Researcher: The site on this bacterial putative pre-16S rRNA nuclease is largely helical and mixes nonpolar side chains with charged ones. How does a nanobody cover the greasy patches without burying charges unpaired?

The target sequence: MGRILGVDVGTRTLGLALSDEGGTVAMPLSVIRRSGLRRDIADLARLVREREVTEIVVGLPLGLDGAPGAMAEEARVVADRLAEATGLPVHRWDERLSTVAAERALLEADLSRRKRKRVVDKVAAALILQAFLDRRALGRAP

The starting nanobody: QVQLQESGGGLVQAGGSLRLSCAASGNSYSKIFMGWYRQAPGKEREFVAAIRLLGITNYADSVKGRFTISRDNAKNTVYLQMNSLKPEDTAVYYCASLFAGYWGQGTQVTVSS

Predicted starting complex, target first:
Amino acid sequence: MGRILGVDVGTRTLGLALSDEGGTVAMPLSVIRRSGLRRDIADLARLVREREVTEIVVGLPLGLDGAPGAMAEEARVVADRLAEATGLPVHRWDERLSTVAAERALLEADLSRRKRKRVVDKVAAALILQAFLDRRALGRAP
Amino acid sequence: QVQLQESGGGLVQAGGSLRLSCAASGNSYSKIFMGWYRQAPGKEREFVAAIRLLGITNYADSVKGRFTISRDNAKNTVYLQMNSLKPEDTAVYYCASLFAGYWGQGTQVTVSS
């Protein structure tokens, strides 16, 4: 079975997570410092090949009214370019359809400002991917 | 920095029940996603169950309907209730902090026929 890659697109970083082989549990993989869209996509495509990734999930941080902000538009661009570069299914995950926002808020409530940024950067892709896996397990496709 | 202590393992007859406990200490980051894995002799470690901070649970197909993972936030403890045990459930069970990458020492569960 191939693995599923989760991607959290930030302004300065890309957070990455991988599923287990059974597609049940997402685990944090790494955080990449962004170096421009073209290079970022090339680096991700290489990782996709090395890790035998068969599907990609990219989080869309939509606002409460559903309007995309600048970061949601950037995430969509990354998703589109990954689909082109890899030929793989790329799921665009609306973060409002899951517990991701609530889980981030609970973590942020428990952490100092400095620790909060580091924790969120480190785990955000895993939260996104896990929400996707949970919904798939319930028989609901994104 | 993170400490995970399992308890509750032992010998049990097929069809019986056990409850495993995992007491966790450390920062709140380490408690976001807690789980249980098991390793039988001669086999690779395999996923059993997991629970997230908001109580969302995941189970391996082989244990669905028989095992229940739960959490007591006041005690910082995660539980694995194992019912209708089978000899195939015999393994060392490990508690894990999945996002932090820490593992407990393991507790033996032996199910006799």

Modeller: Every binding verdict here, like every structure, comes from computation rather than experiment. Numbering runs sequentially along each chain, not by an antibody scheme, and all replacements are in the binder.

Researcher: What happens with R52F and L54F in CDR2, plus L98F and F99P in CDR3?

Modeller: A large predicted loss. Originally, binder Arg52 forms salt bridges with target Glu103 and Asp134, while binder Leu54 and Phe99 supply packing. The mutant cannot be placed reliably, but removing that charge and swapping a packed ring for proline are both plausible costs.

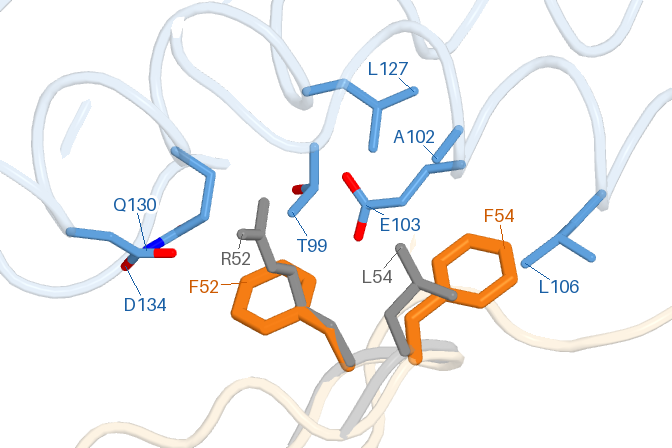
R52F and L54F on the earlier pose near target Thr99, Glu103 and Asp134, with old side chains gray, new ones orange and target residues blue. In every panel, a dashed line is a polar contact in that particular model; a bond that most other predictions lack is treated as absent in the text.

Researcher: And Y29F in CDR1, I56M in CDR2 and L98F?

Modeller: Predicted affinity is about the same, so the starting design stays. Binder Phe29 keeps tyrosine's contact with target Val119 and adds Val123. Binder Met56 meets target Thr99 as isoleucine does, and binder Phe98 firms up a marginal contact with target Val25.

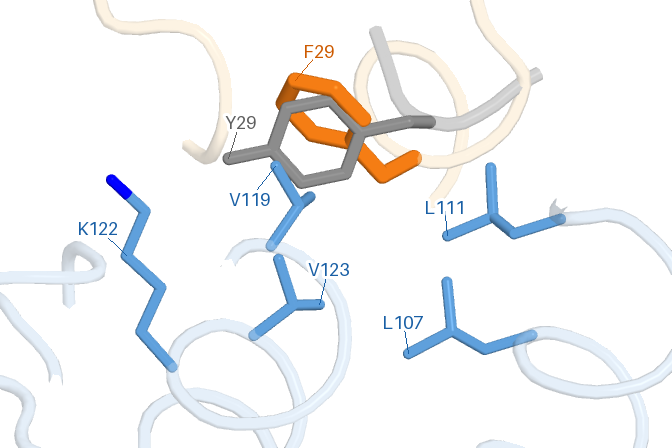
Y29F beside target Leu107, Val119 and Val123.

Researcher: What about R52K and N58Q in CDR2, with L98Y?

Modeller: This mutant is expected to be a weaker binder. Binder Arg52 and Asn58 both engage target Asp134 in the starting design. The replacements keep their charge or polarity but alter their reach, which may matter, though no dependable structure shows it.

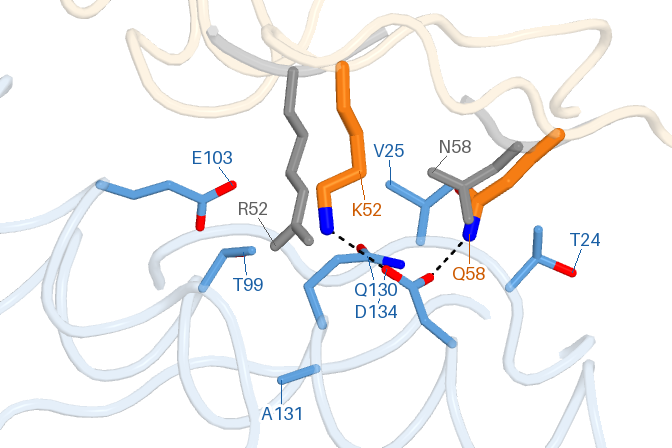
R52K and N58Q near target Glu103, Gln130 and Asp134.

Researcher: And R52K alone?

Modeller: It is expected to reduce affinity greatly. Besides its salt bridges, binder Arg52 hydrogen-bonds to target Thr99 and rests against Gln130. Lysine's placement is uncertain. I infer that positive charge is insufficient here, and that arginine's broad guanidinium group spans partners better than a compact amine.

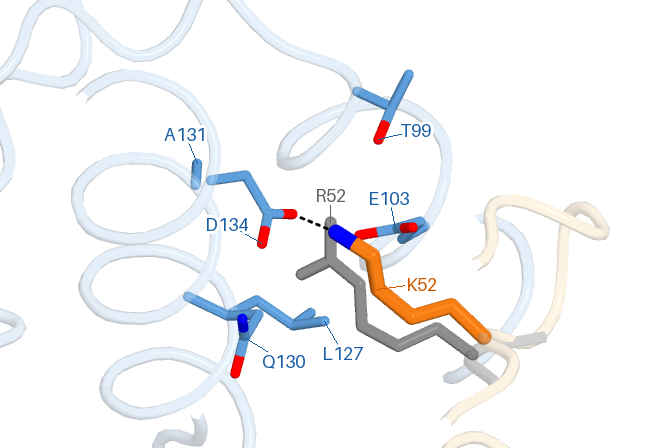
R52K among target Thr99, Glu103, Gln130 and Asp134.

Researcher: How do S28D, Y29T and I32Y in CDR1 fare with Y59K in CDR2?

Modeller: The calculation strongly disfavors them and leaves the binding geometry unresolved. Beforehand, binder Tyr29 covers target Val119 and binder Ile32 covers target Leu107, while binder Tyr59 has no stable partner. Resizing the packing residues may spoil the fit, and binder Asp28 could repel target Asp110.

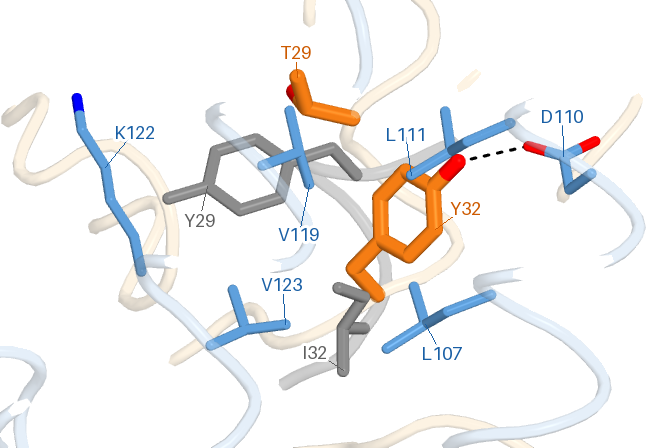
Y29T and I32Y near target Leu107, Asp110 and Val119.

Researcher: What does F99Y do in CDR3?

Modeller: It is essentially neutral in the calculation and is not kept. Either ring lies against target Pro28, Val123, Ala126 and Leu127. This nonpolar patch apparently tolerates the hydroxyl without rewarding it.

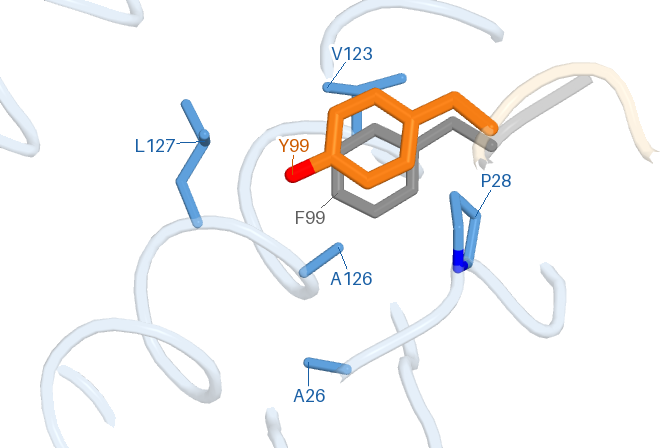
F99Y with target Pro28, Val123, Ala126 and Leu127.

Researcher: What about N58R in CDR2?

Modeller: That is expected to enhance affinity, and it becomes the best design so far. Binder Asn58 hydrogen-bonds to target Asp134. Arginine makes that a salt bridge, hydrogen-bonds to the backbone of target Thr24, and lies against Thr24 and Ala137, so its length and charge probably both help. Elsewhere, binder Ser28 gains a hydrogen bond to target Asp110, and binder Leu98 settles against target Val25.

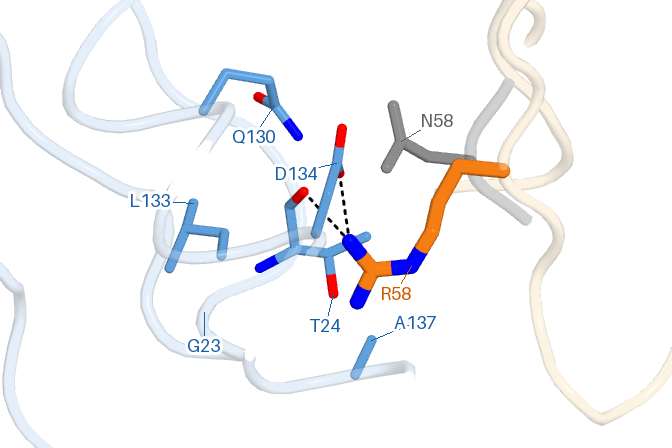
N58R near target Thr24, Asp134 and Ala137.

Researcher: On that background, what about F33R, I56K, L98T and F99Y, spread across the three loops?

Modeller: The predicted loss is large, and the new contacts cannot be trusted. Beforehand, binder Phe33 and Leu98 both cover target Val25, and binder Ile56 meets target Thr99. Since F99Y alone appears tolerated, I suspect the charged and polar groups replacing that nonpolar packing.

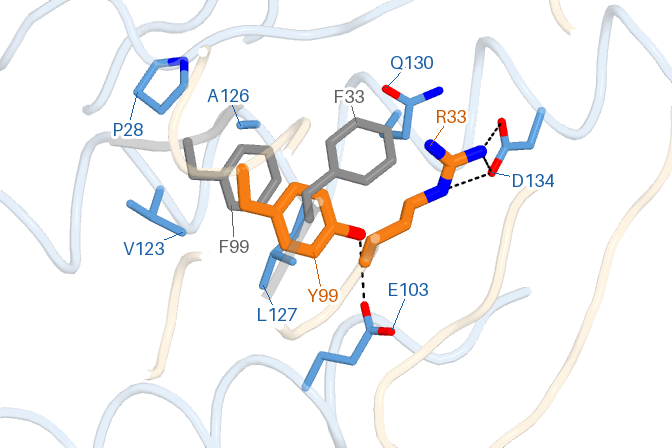
F99Y and F33R near target Pro28, Leu127 and Gln130.

Researcher: And S28T, Y29W and K31L, all in CDR1?

Modeller: They are favored by the calculation, and all three carry forward. Binder Thr28 retains serine's hydrogen bond to target Asp110 and adds another through its backbone. The larger ring of binder Trp29 covers target Val123 as well as Val119. Binder position 31 has no persistent contact either way. Better anchoring of the loop is plausible, but no replacement is isolated.

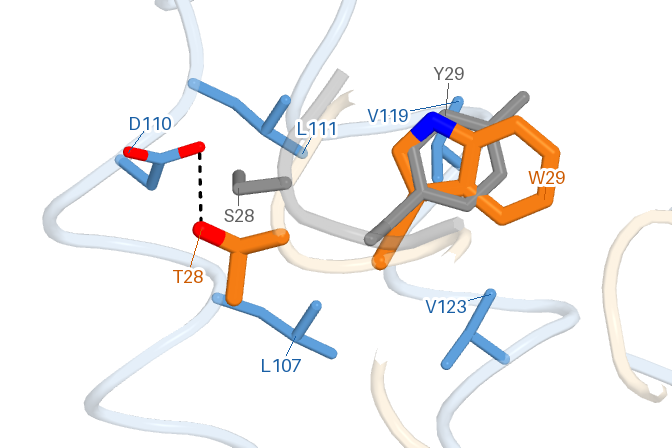
Y29W and S28T beside target Asp110, Val119 and Val123.

Researcher: What follows from W29Y with R52T and L54G?

Modeller: This is expected to be a much weaker binder. In the best design so far, binder Arg52 pairs with target Glu103, and binder Leu54 contacts target Thr99 and Glu103. Threonine lacks the charge and glycine the side chain, a likely explanation, although the mutant has no reliable modelled arrangement.

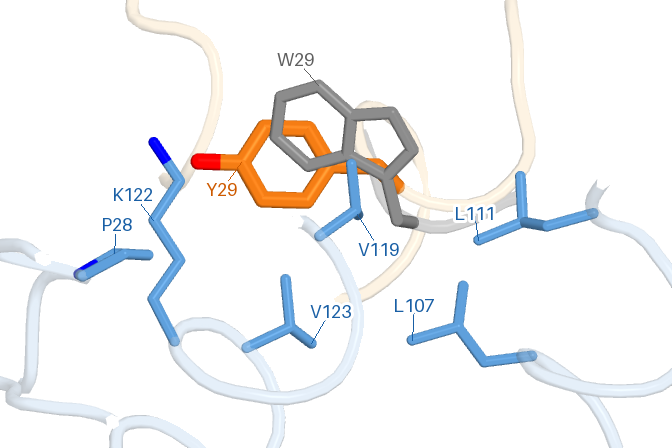
W29Y near target Pro28, Val119 and Val123.

Researcher: What does G101V do in CDR3?

Modeller: It is disfavored by the calculation. Binder Gly101 grazes target Met27, and valine only brushes target Pro28 and Val123. Meanwhile binder Trp29 leaves target Val123 and picks up Asp110 and Leu111, while binder Thr28 and Leu54 lose some packing. In this background, the added bulk seems to disturb other contacts without seating itself.

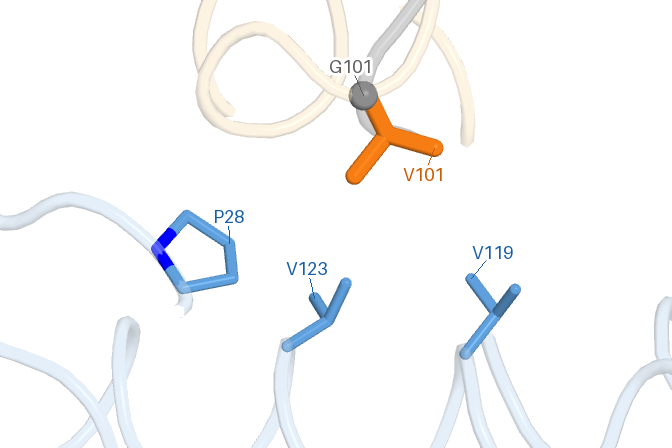
G101V near target Pro28, Val119 and Val123, with the old binder laid onto the new pose.

Researcher: How about F33A, L54Y and R58N?

Modeller: Together they are expected to reduce affinity sharply. Binder Ala33 loses the ring's contact with target Gln130, and binder Asn58 retains only a hydrogen bond to target Asp134. Binder Ile32 and Leu98 also lose packing. Binder Tyr54 adds contacts with target Ala102 and Leu106, apparently too little to compensate.

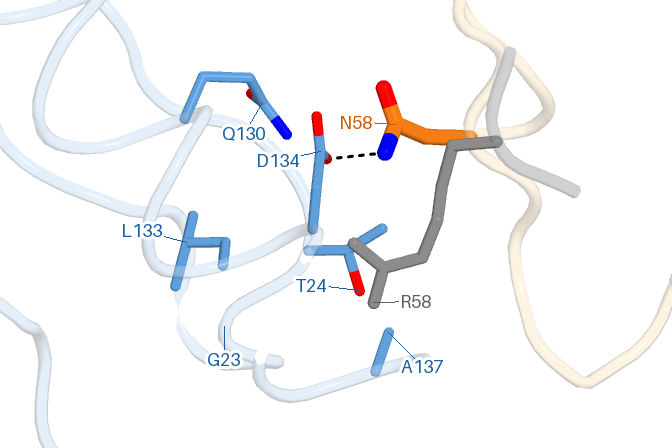
R58N near target Thr24, Asp134 and Ala137.

Researcher: And W29Y by itself?

Modeller: Little changes in predicted affinity, so tryptophan stays. Tyrosine covers the same target residues, Val119 and Val123. This suggests that R52T and L54G drive the earlier loss involving W29Y, and that the CDR1 gain does not require tryptophan.

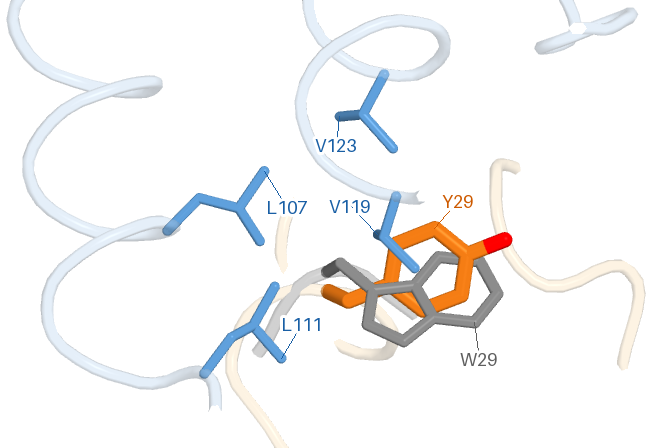
W29Y among target Leu107, Leu111, Val119 and Val123.

Researcher: What about N27S, W29S and F33N in CDR1, with R52K?

Modeller: A steep predicted loss. Binder Ser29 merely skims the nonpolar patch that tryptophan covers, binder Asn33 trades packing against target Gln130 for a hydrogen bond, and binder position 27 remains peripheral. Binder Lys52 does form salt bridges with target Glu103 and Asp134, so plausible polar contacts seem unable to make up for losing the rings and the arginine.

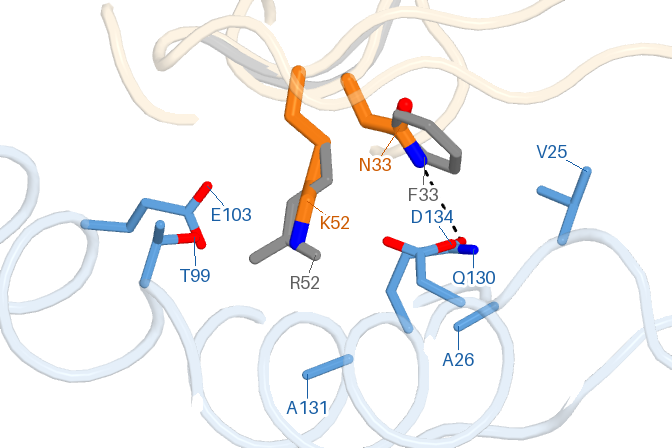
R52K and F33N near target Val25, Glu103, Gln130 and Asp134.

Researcher: What happens when L54Y and R58N accompany A100G and G101V in CDR3?

Modeller: A predicted gain, and all four enter the best design so far. The binder shifts, and its Val101 now rests against target Val119. Binder Trp29 leaves target Val119 and Val123 for Asp110, and binder Ile32 gains target Leu106. Binder Tyr54 keeps only target Thr99, binder Asn58 gives up the salt bridge for a hydrogen bond to target Asp134, and binder position 100 still lacks a steady partner.

Perhaps glycine lets CDR3 seat a valine that is disfavored alone, but these contacts cannot assign credit. The result also casts suspicion on F33A in the earlier mutant sharing L54Y and R58N.

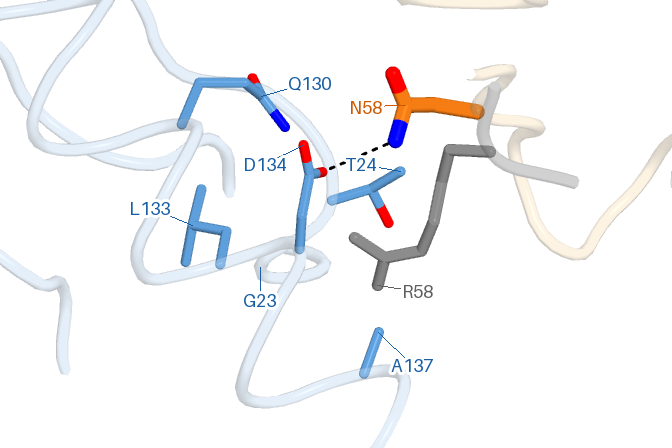
R58N beside target Thr24, Gln130 and Asp134.

Researcher: From there, what does W29L do?

Modeller: The calculation shows no clear preference, so tryptophan remains. Binder Trp29 now hydrogen-bonds to the backbone of target Leu106 and Leu107 and lies against Leu107, Asp110 and Arg116. Leucine keeps just the packing with target Leu107 and Asp110, suggesting the other contacts add little overall.

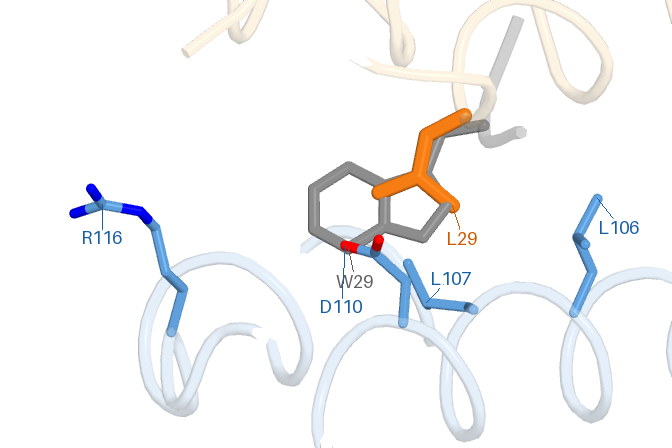
W29L near target Leu106, Leu107, Asp110 and Arg116.

Researcher: Which design comes out best overall?

Modeller: The one carrying S28T, Y29W, K31L, L54Y, A100G and G101V, with position 58 back at asparagine. It is expected to be a far stronger binder than the start, and its interface is predicted with confidence.

Its sequence: QVQLQESGGGLVQAGGSLRLSCAASGNTWSLIFMGWYRQAPGKEREFVAAIRLYGITNYADSVKGRFTISRDNAKNTVYLQMNSLKPEDTAVYYCASLFGVYWGQGTQVTVSS

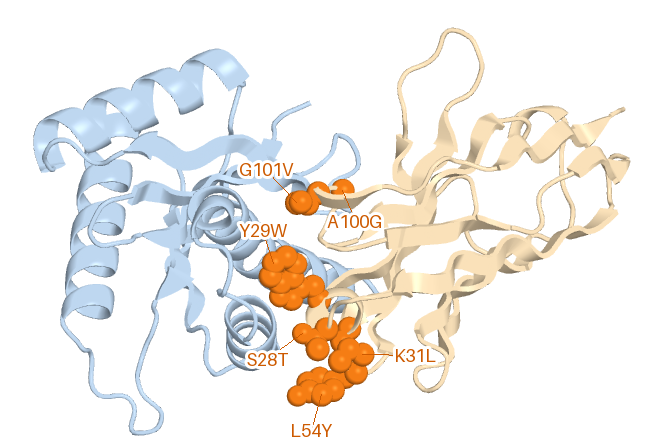
The whole final complex, with the target pale blue, the binder pale orange and side chains that differ from the start as orange spheres.

Researcher: So what does this target want from a binder?

Modeller: The predictions favor a charged anchor surrounded by nonpolar packing. The clearest requirement is binder Arg52, facing target Glu103 and Asp134. Binder position 58 supports it with a hydrogen-bond donor to target Asp134: arginine is favored in the original pose, while asparagine serves in the shifted one.

Around them, binder Phe33 and framework Phe47 cover target Val25, and binder Ile32 and Leu53 meet the helix bearing target Leu106. An aromatic ring at binder position 99 suits the patch around target Pro28 and Leu127. Binder position 29 accepts several bulky hydrophobic side chains, whereas Val101 is favored only alongside other replacements.

The calculations argue against replacing Arg52, even with lysine, and against combinations that put small or polar side chains in place of the binder's rings at 29 and 33 or proline at 99.